The surface this nanobody covers on its target, an OmpR/PhoB-type domain-containing protein from Pseudomonas, joins a short helix and strand near the N-terminus to one face of a later helix. It mixes hydrophobic side chains with polar and charged ones.

Target sequence: MRAIPPTMNDLAYADLNLNALKREAICKNKRVVVKGTSFRLLSLLVINANNIVSRQSIFKDVWGFNFDPGTKRIEVQLNYLRKTLRLLGSTAVIETHRGKGLRLVEHS

Starting nanobody: QLQLVESGGGLVQAGGSLRLSCTASGSYRRIGWFRQGPGKEREFVAVIYPGFGLTYYVDSVKGRFTISRDNAKNTLYLQMNSLKSEDTAVYYCAAGQGPRNSYDYWGKGTRVTVSS

Co-folded model of the target and the binder:
């Protein structure tokens, strides 16, 4: 049996790269450290790119809630992430699908 | 190349539990479970991203299924509780090595049958 494989700490979608060790979002020559729950939400959207992630899934996977608390937690994180993607100049865009959830896609 | 070997499938009564295993021969960025029920398309079940400490489940299994890993054995588990007849499927272990979200390596599958 070979030695335990090393853990891989990066993911990519479109021109966006995430580094989990440094908690950074990277596009081209720019990088931004993304705070706690915003990084977790962005990571969730990257791993589900092109697919809608429901509000239920976001609350569960980002905050550990088994219910929708009726707060604007997602919207606050979304506003921050949209500003972050714009600052990076990324072609990745977060879509809001009313009544369904969020989806990360690439705009050309 | 990366080899994935599932085990632990079988026949179980509704309401019962079963644990699936998947041993991997190498490294990956993500590893998870998919399933294909009779007459249905293959569907995502659960995934773990070890470097991100992140797990994700399809809504229909949340609260009933738990994905976990034994890093020392490079083995992935799916603990399936409160099983229902609609959980009947061939379960596939799948992994991706590249930074982009894809599943390029697949096991042969293990059959789970949930009887009433």
């Amino acid at each position: 049996m070979r030695a335990i494989p090393p853990t891989m700490n990066d993911l990519a979608y479109a021109d966006l790269n995430l580094n989990a060790l440094k908690r950074e979002a990277i596009c081209k020559n720019k990088r931004v450290v993304v705070k706690g729950t915003s990084f977790r939400l962005l990571s969730l959207l990257v791993i589900n790119a092109n697919n809608i992630v429901s509000r239920q899934s976001i609350f569960k996977d980002v905050w550990g809630f088994n219910f929708d608390p009726g707060t604007k937690r997602i919207e606050v994180q979304l506003n921050y992430l949209r500003k972050t993607l714009r600052l990076l100049g990324s072609t990745a865009v977060i879509e809001t699908h009313r009544g369904k959830g969020l989806r990360l896609v690439e705009h050309s | 190349q990366l080899q994935l070997v599932e085990s632990g499938g079988g026949l179980v009564q509704a309401g019962g539990s079963l644990r699936l295993s998947c041993t991997a021969s190498g490294s990956y960025r993500r590893i998870g479970w998919f399933r294909q029920g009779p007459g249905k398309e293959r569907e995502f079940v659960a995934v773990i991203y070890p470097g991100f400490g992140l797990t994700y489940y399809v809504d229909s299994v949340k609260g009933r299924f738990t994905i976990s890993r034994d890093n020392a054995k490079n083995t992935l588990y799916l603990q399936m509780n409160s099983l229902k007849s609609e959980d009947t499927a061939v379960y596939y272990c799948a992994a991706g090595q590249g930074p982009r979200n894809s599943y390029d390596y697949w096991g042969k599958g293990t059959r789970v049958t949930v009887s009433s």

Numbering runs sequentially along each chain and follows no antibody scheme. All structures and outcomes here are computed predictions, untested by experiment. Each candidate makes substitutions in the template, the best binder so far, and is compared with it.

## Candidate 1

Q: Binder Leu54 rests against target Ser43. Is Leu54Phe predicted to be affinity-enhancing, affinity-reducing or neutral?

A: Affinity-enhancing in the prediction, and it becomes the template. Phe54 reaches target Arg40, Leu44 and Ile47 as well as Ser43. The broad ring probably covers this helix face better than leucine can.

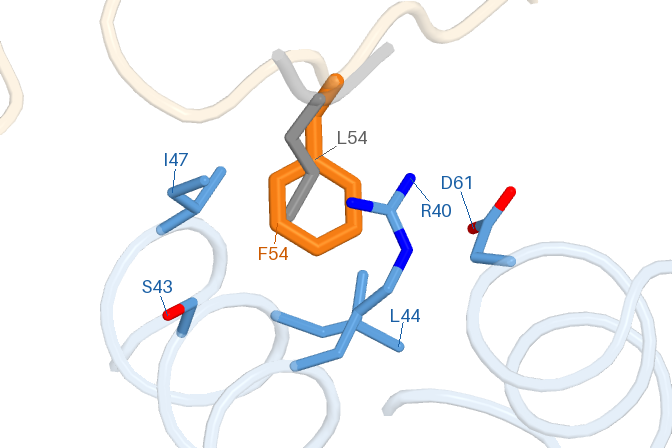
Leu54Phe is shown beside target Arg40, Ser43, Leu44 and Ile47, with the old side chain gray, the new one orange and target residues blue. In every panel, a dashed line is a polar contact in that particular model; the text follows the consensus of the predictions, so the two can differ.

## Candidate 2

Q: Binder Phe54 covers that helix face, and Gln97 grazes target Met8. Does Phe54Leu+Gln97Arg leave the target bound more firmly in the model?

A: No, less firmly, as modelled. Leu54 keeps target Arg40 and Ser43 but loses Leu44 and Ile47, while Arg97 still only grazes Met8. Undoing the previous gain may be explanation enough.

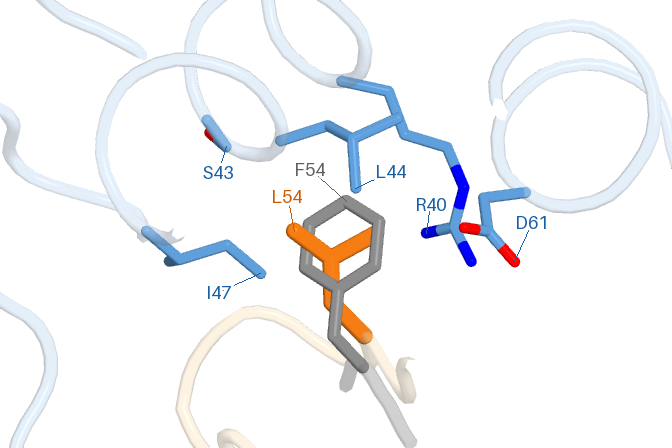
Phe54Leu is shown with target Arg40, Ser43, Leu44 and Ile47.

## Candidate 3

Q: Binder Gly51 has only faint contact with target Thr7, Met8, Asn9 and Ala20. How would Gly51Tyr change predicted engagement?

A: It strengthens predicted engagement and joins Phe54 in the template. Tyr51 lies against target Met8 and Asn9, apparently filling space that glycine leaves empty. Elsewhere, binder Arg29 gains a hydrogen bond to the target's Thr7 backbone, and binder Tyr56 gains one to target Asn48.

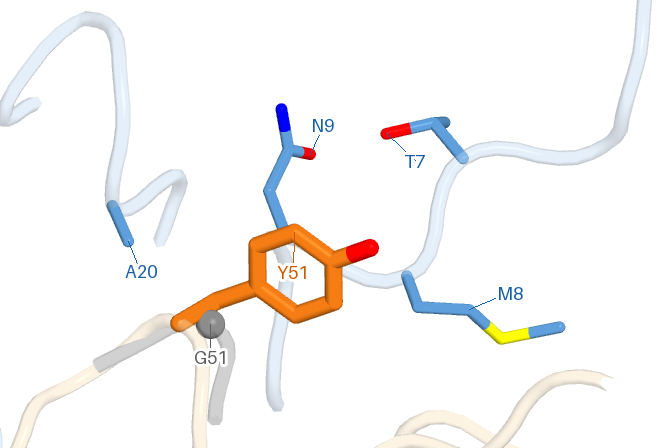
Gly51Tyr is shown with target Thr7, Met8, Asn9 and Ala20.

## Candidate 4

Q: Binder Tyr49 contacts target Leu11 and Ile47, and binder Tyr51 contacts target Met8 and Asn9. How would you classify the predicted affinity effect of Tyr49Leu+Tyr51Gln?

A: Strongly affinity-reducing, by prediction. The binder cannot be placed reliably, so its new contacts are unknown. Removing both rings plausibly strips away important packing, but neither substitution can be singled out.

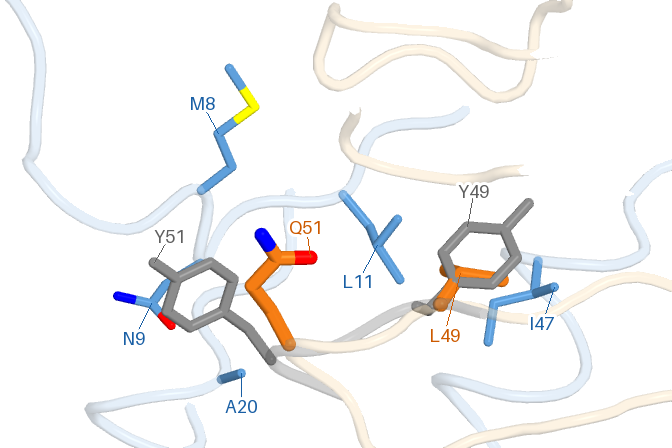
Tyr49Leu+Tyr51Gln is shown with target Met8, Asn9, Leu11 and Ile47.

## Candidate 5

Q: Binder Tyr56 touches target Leu44 and Ile47 and hydrogen-bonds to Asn48. Is the target expected to be held more firmly with Tyr56Asn?

A: No, the expected hold is about as firm, and the template keeps Tyr56. Asn56 retains the bond to target Asn48 without the hydrophobic contacts, suggesting that the ring is dispensable.

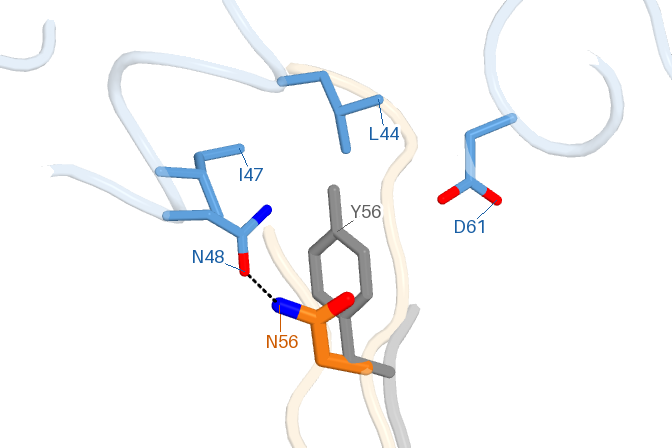
Tyr56Asn is shown with target Leu44, Ile47 and Asn48.

## Candidate 6

Q: Binder Tyr51 lies against target Met8 and Asn9. What would Tyr51Asn do to modelled engagement?

A: It weakens modelled engagement. Asn51 hydrogen-bonds to target Asn9 and the Met8 backbone, but these bonds seem a poor exchange for the ring, perhaps because polar groups must give up water to form them.

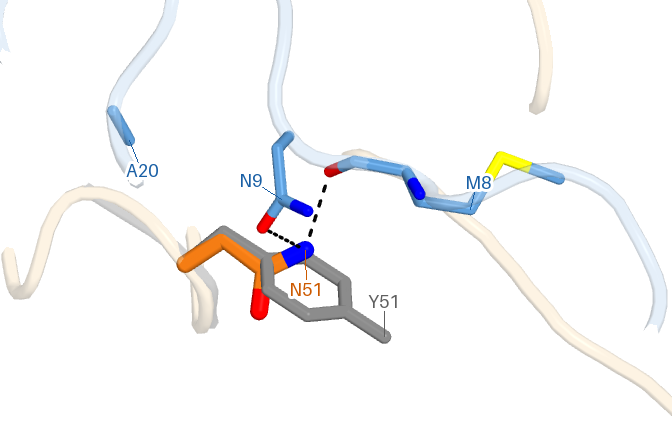
Tyr51Asn is shown with target Met8, Asn9 and Ala20.

## Candidate 7

Q: Binder Phe54 now spans target Arg40, Ser43, Leu44, Ile47 and Asp61, while binder Asn101 brushes target Ile47. Does Phe54Leu+Asn101Phe enhance, reduce or preserve computed affinity?

A: It reduces computed affinity greatly. Leu54 keeps only target Ser43 and Ile47, Phe101 adds no real contact, and binder Phe52 and Tyr56 lose hydrogen bonds. The smaller residue at 54 probably contributes, though the share due to Phe101 is unknown.

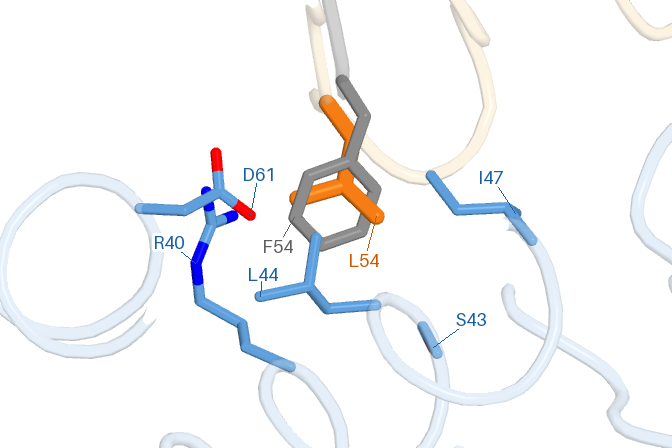
Phe54Leu is shown with target Arg40, Ser43, Leu44, Ile47 and Asp61.

## Candidate 8

Q: Binder Tyr49 bridges target Leu11 and Ile47. Would Tyr49Met give a firmer predicted hold?

A: No, the predicted hold is less firm. Met49 reaches the same residues, but binder Ser27 loses target Met8, and binder Arg29 loses part of its contact with target Asp10. A rigid ring may support the surrounding interface better than a flexible chain.

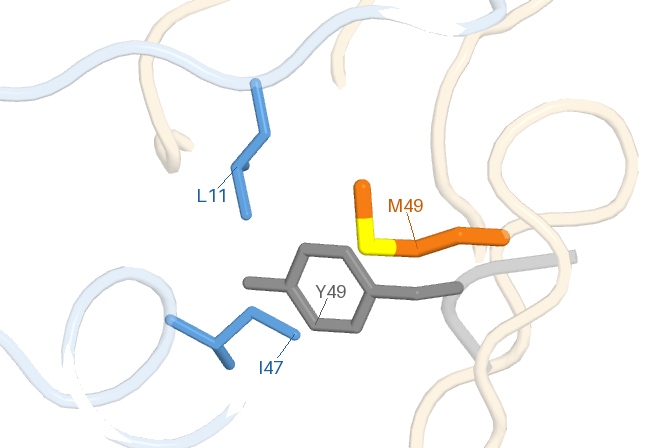
Tyr49Met is shown with target Leu11 and Ile47.

## Candidate 9

Q: Binder Tyr28 only skims target Met8. How would Tyr28Met alter computed engagement?

A: It weakens computed engagement sharply. Met28 is just as peripheral, yet the backbones of binder Phe52 and Gly53 lose their hydrogen bonds to target Arg40. Direct contacts at 28 do not explain this; the tyrosine may help shape the binder's loops.

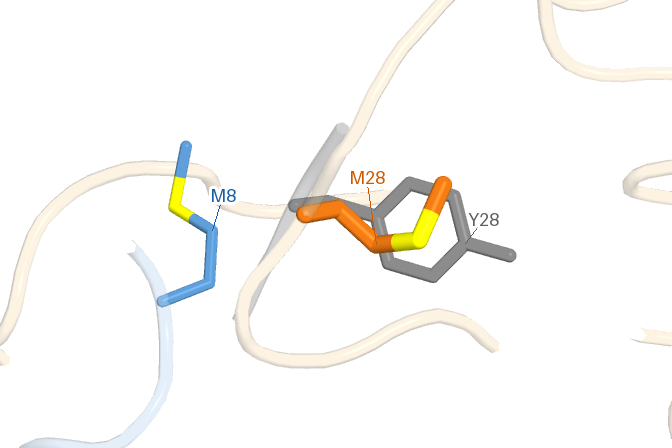
Tyr28Met is shown with target Met8.

## Candidate 10

Q: Binder Ser27 sits against target Met8. Is Ser27Lys expected to enhance affinity, reduce it or be neutral?

A: It is expected to reduce affinity. Lys27 still meets target Met8, so the contacts offer no clear reason.

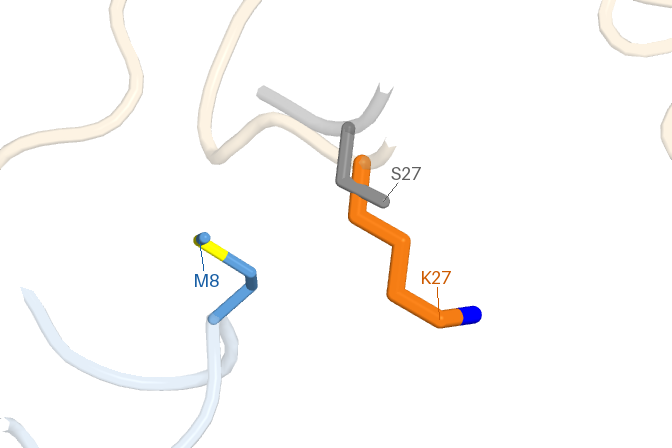
Ser27Lys is shown with target Met8.

## Candidate 11

Q: Binder Gln97 scarcely reaches target Met8. Does Gln97Trp make the modelled binding firmer?

A: No, modelled binding is far less firm. Trp97 settles against target Pro6 and Thr7, but binder Ser27 and Arg29 lose target Met8, and Arg29 also loses its bond to target Thr7. The bulky ring seems to make its contacts at the expense of existing ones.

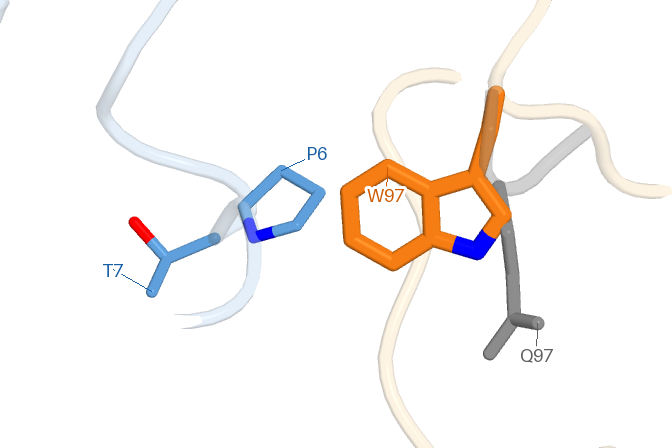
Gln97Trp is shown with target Pro6 and Thr7, the old binder laid onto the new pose.

## Candidate 12

Q: Binder Arg29 forms a salt bridge with target Asp10, bonds to the Thr7 and Asp10 backbones, and lies along Met8 and Leu11. Binder Asn101 brushes target Ile47. How would Arg29Met+Asn101Ile change predicted engagement?

A: It greatly weakens predicted engagement. Met29 touches target Met8, Asn9 and Asp10 without the salt bridge or hydrogen bonds, and binder Ile101 rests on target Ile47. The lost polar contacts are a plausible cause, but the two substitutions are not separated.

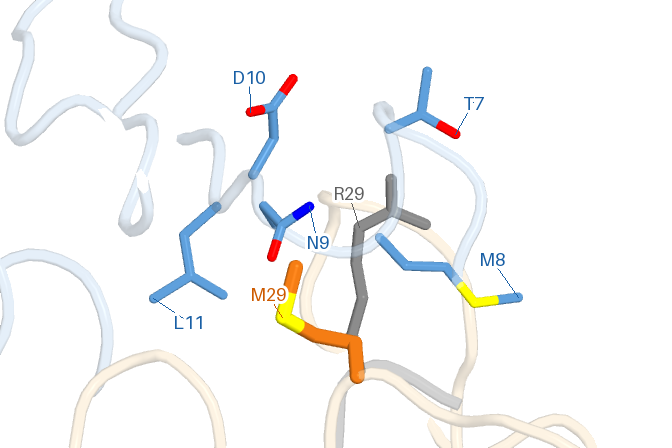
Arg29Met is shown with target Thr7, Met8, Asn9, Asp10 and Leu11.

## Candidate 13

Q: Binder Tyr49 bridges target Leu11 and Ile47, and binder Gln97 grazes target Met8. How would you classify Tyr49Ile+Gln97Met for modelled affinity?

A: Affinity-reducing in the model. Ile49 reaches target Ile47 but not Leu11, and binder Met97 remains marginal. Isoleucine may be too short to bridge the site, although an effect of Met97 cannot be excluded.

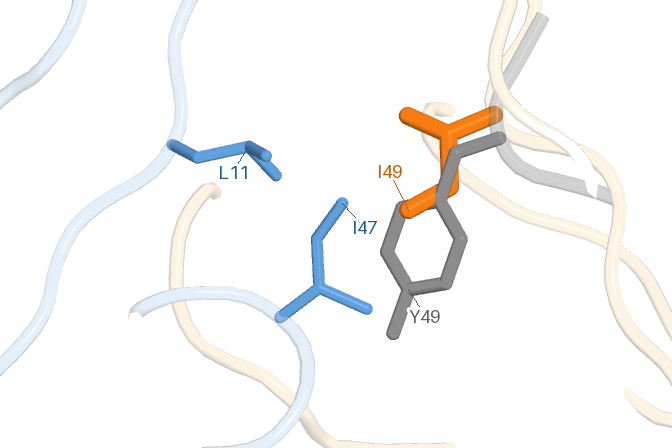
Tyr49Ile is shown with target Leu11 and Ile47.

## Candidate 14

Q: Binder Arg29 pairs with target Asp10 and also contacts Thr7, Met8 and Leu11. Is the target predicted to be bound more firmly with Arg29Lys?

A: No, the prediction is for less firm binding. Lys29 keeps the salt bridge and the bond to target Thr7, but loses Leu11 and the Asp10 backbone bond. Charge alone apparently cannot reproduce what arginine's broad, forked tip does.

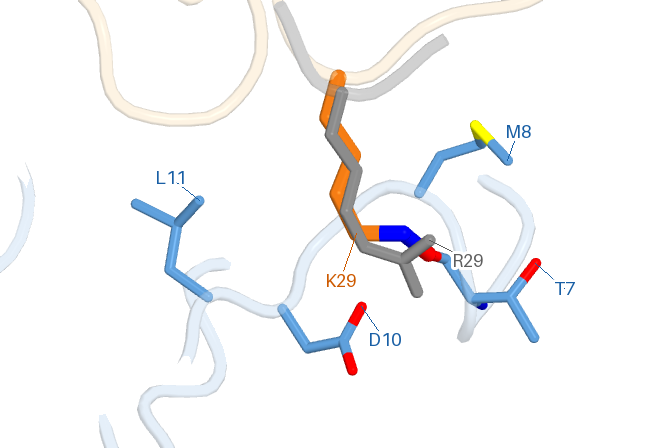
Arg29Lys is shown with target Thr7, Met8, Asp10 and Leu11.

## Candidate 15

Q: Binder Tyr49 contacts target Leu11 and Ile47, and the binder's Gly53 backbone bonds to target Arg40. What would Tyr49Arg+Gly53Phe do to computed engagement?

A: It weakens computed engagement severely, leaving no trustworthy placement from which to read contacts. A charge between hydrophobic residues could be responsible, as could crowding at 53.

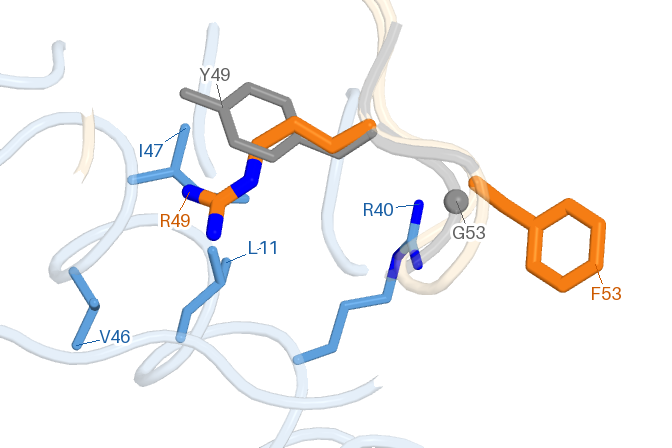
Tyr49Arg+Gly53Phe is laid onto the earlier design's pose, with target Leu11, Arg40, Val46 and Ile47.

## Candidate 16

Q: Binder Arg29 reaches target Thr7, Met8, Asp10 and Leu11. Is Arg29Val predicted to be affinity-enhancing, affinity-reducing or neutral?

A: Predicted affinity is strongly reduced. Val29 touches only target Met8, and binder Gly53 and Tyr56 lose hydrogen bonds. A short, branched side chain seems to forfeit arginine's polar contacts while offering little in return.

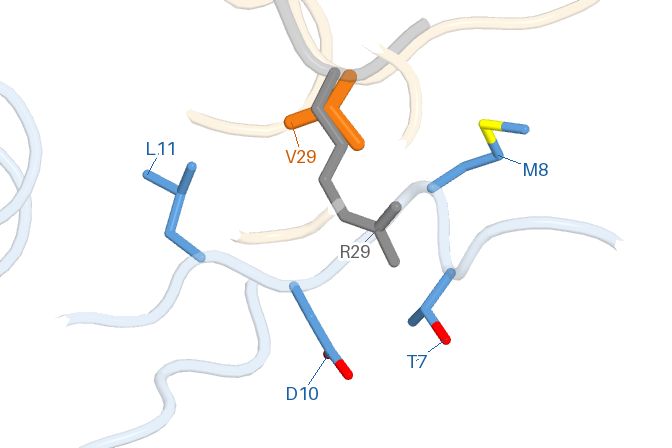
Arg29Val is shown with target Thr7, Met8, Asp10 and Leu11.

## Candidate 17

Q: Binder Arg29 holds its network around target Asp10, while binder Tyr56 meets target Leu44, Ile47 and Asn48. Does Arg29Gly+Tyr56Asn bind the target more firmly in the model?

A: Yes, more firmly, as modelled, and both substitutions enter the template. Gly29 hardly meets target Met8, and binder Asn56 keeps only the bond to target Asn48, so contacts do not explain the gain. Tyr56Asn alone is about neutral, which points to Gly29 or to the combination. Glycine may allow a loop shape that lysine, valine and methionine do not, outweighing the loss of arginine's bonds.

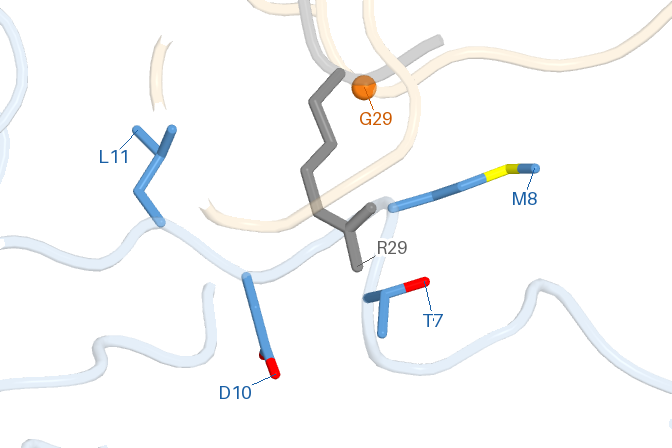
Arg29Gly is shown with target Thr7, Met8, Asp10 and Leu11.

## Candidate 18

Q: Binder Tyr28 still only skims target Met8. How would Tyr28Phe affect expected engagement?

A: It weakens expected engagement, with no change in contacts to account for it. Since methionine also fares poorly here, both the ring and its hydroxyl may serve the binder's own structure.

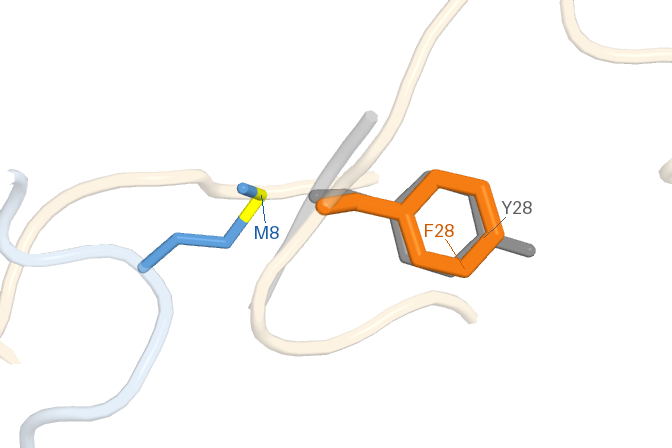
Tyr28Phe is shown with target Met8.

## Candidate 19

Q: Binder Tyr51 now lies against target Ile4, Met8 and Asn9. Does Tyr51Gly enhance, reduce or preserve predicted affinity?

A: It reduces predicted affinity, so Tyr51 stays. Gly51 makes a backbone hydrogen bond with target Met8, but the ring's contacts vanish and binder Asn56 loses its bond to target Asn48. This patch again appears to prefer aromatic cover to an added hydrogen bond.

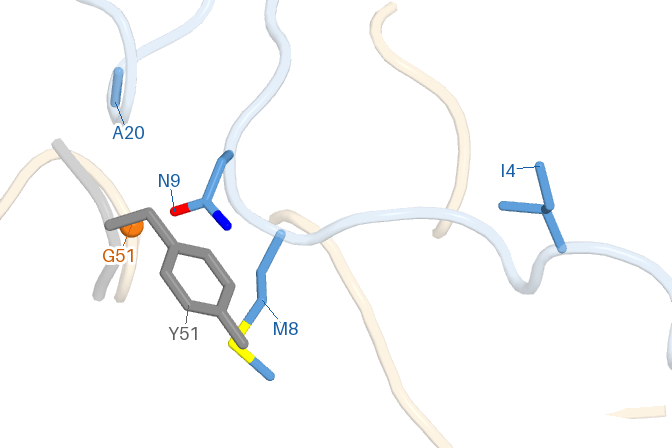
Tyr51Gly is shown with target Ile4, Met8, Asn9 and Ala20.

## What the target wants

The best design is candidate 17, which carries Arg29Gly+Gly51Tyr+Leu54Phe+Tyr56Asn. It is predicted to be far better than the starting nanobody, and its interface is modelled with confidence.

Its sequence: QLQLVESGGGLVQAGGSLRLSCTASGSYGRIGWFRQGPGKEREFVAVIYPYFGFTNYVDSVKGRFTISRDNAKNTLYLQMNSLKSEDTAVYYCAAGQGPRNSYDYWGKGTRVTVSS

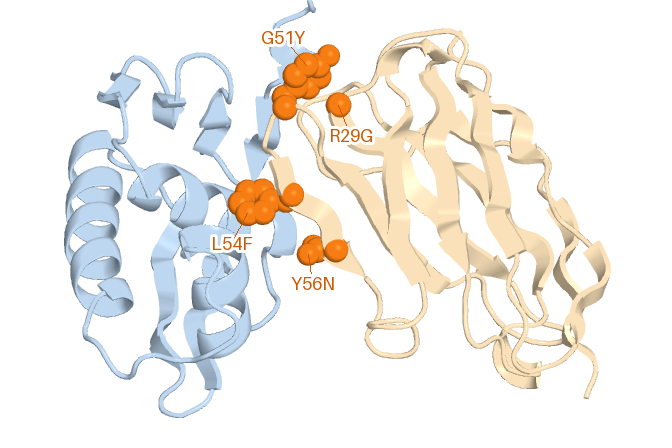
The whole final complex is shown with the target pale blue, the binder pale orange and the side chains that differ from the start as orange spheres.

The predictions favor an aromatic cluster on the binder: Tyr49 bridging target Leu11 and Ile47, Tyr51 covering target Ile4, Met8 and Asn9, and Phe54 lying along the target helix from Arg40 to Ile47. Binder Phe52, never substituted, sits among target residues including Leu11, Leu18 and Phe39. Hydrogen bonds surround this cluster, from the binder's backbone at 52 and 53 to target Arg40, and from binder Pro99, Arg100 and Asn101 to the target's backbone.

At binder position 56, either tyrosine or asparagine supplies a hydrogen bond to target Asn48. At 29, the predictions favor glycine, tested only alongside Asn56, and otherwise arginine over lysine or valine. They also favor keeping Ser27, Tyr28 and Gln97, modest as their contacts are. They disfavor exchanging the central rings for aliphatic or small polar side chains, and adding bulk at the rim, as with Lys27 or Trp97.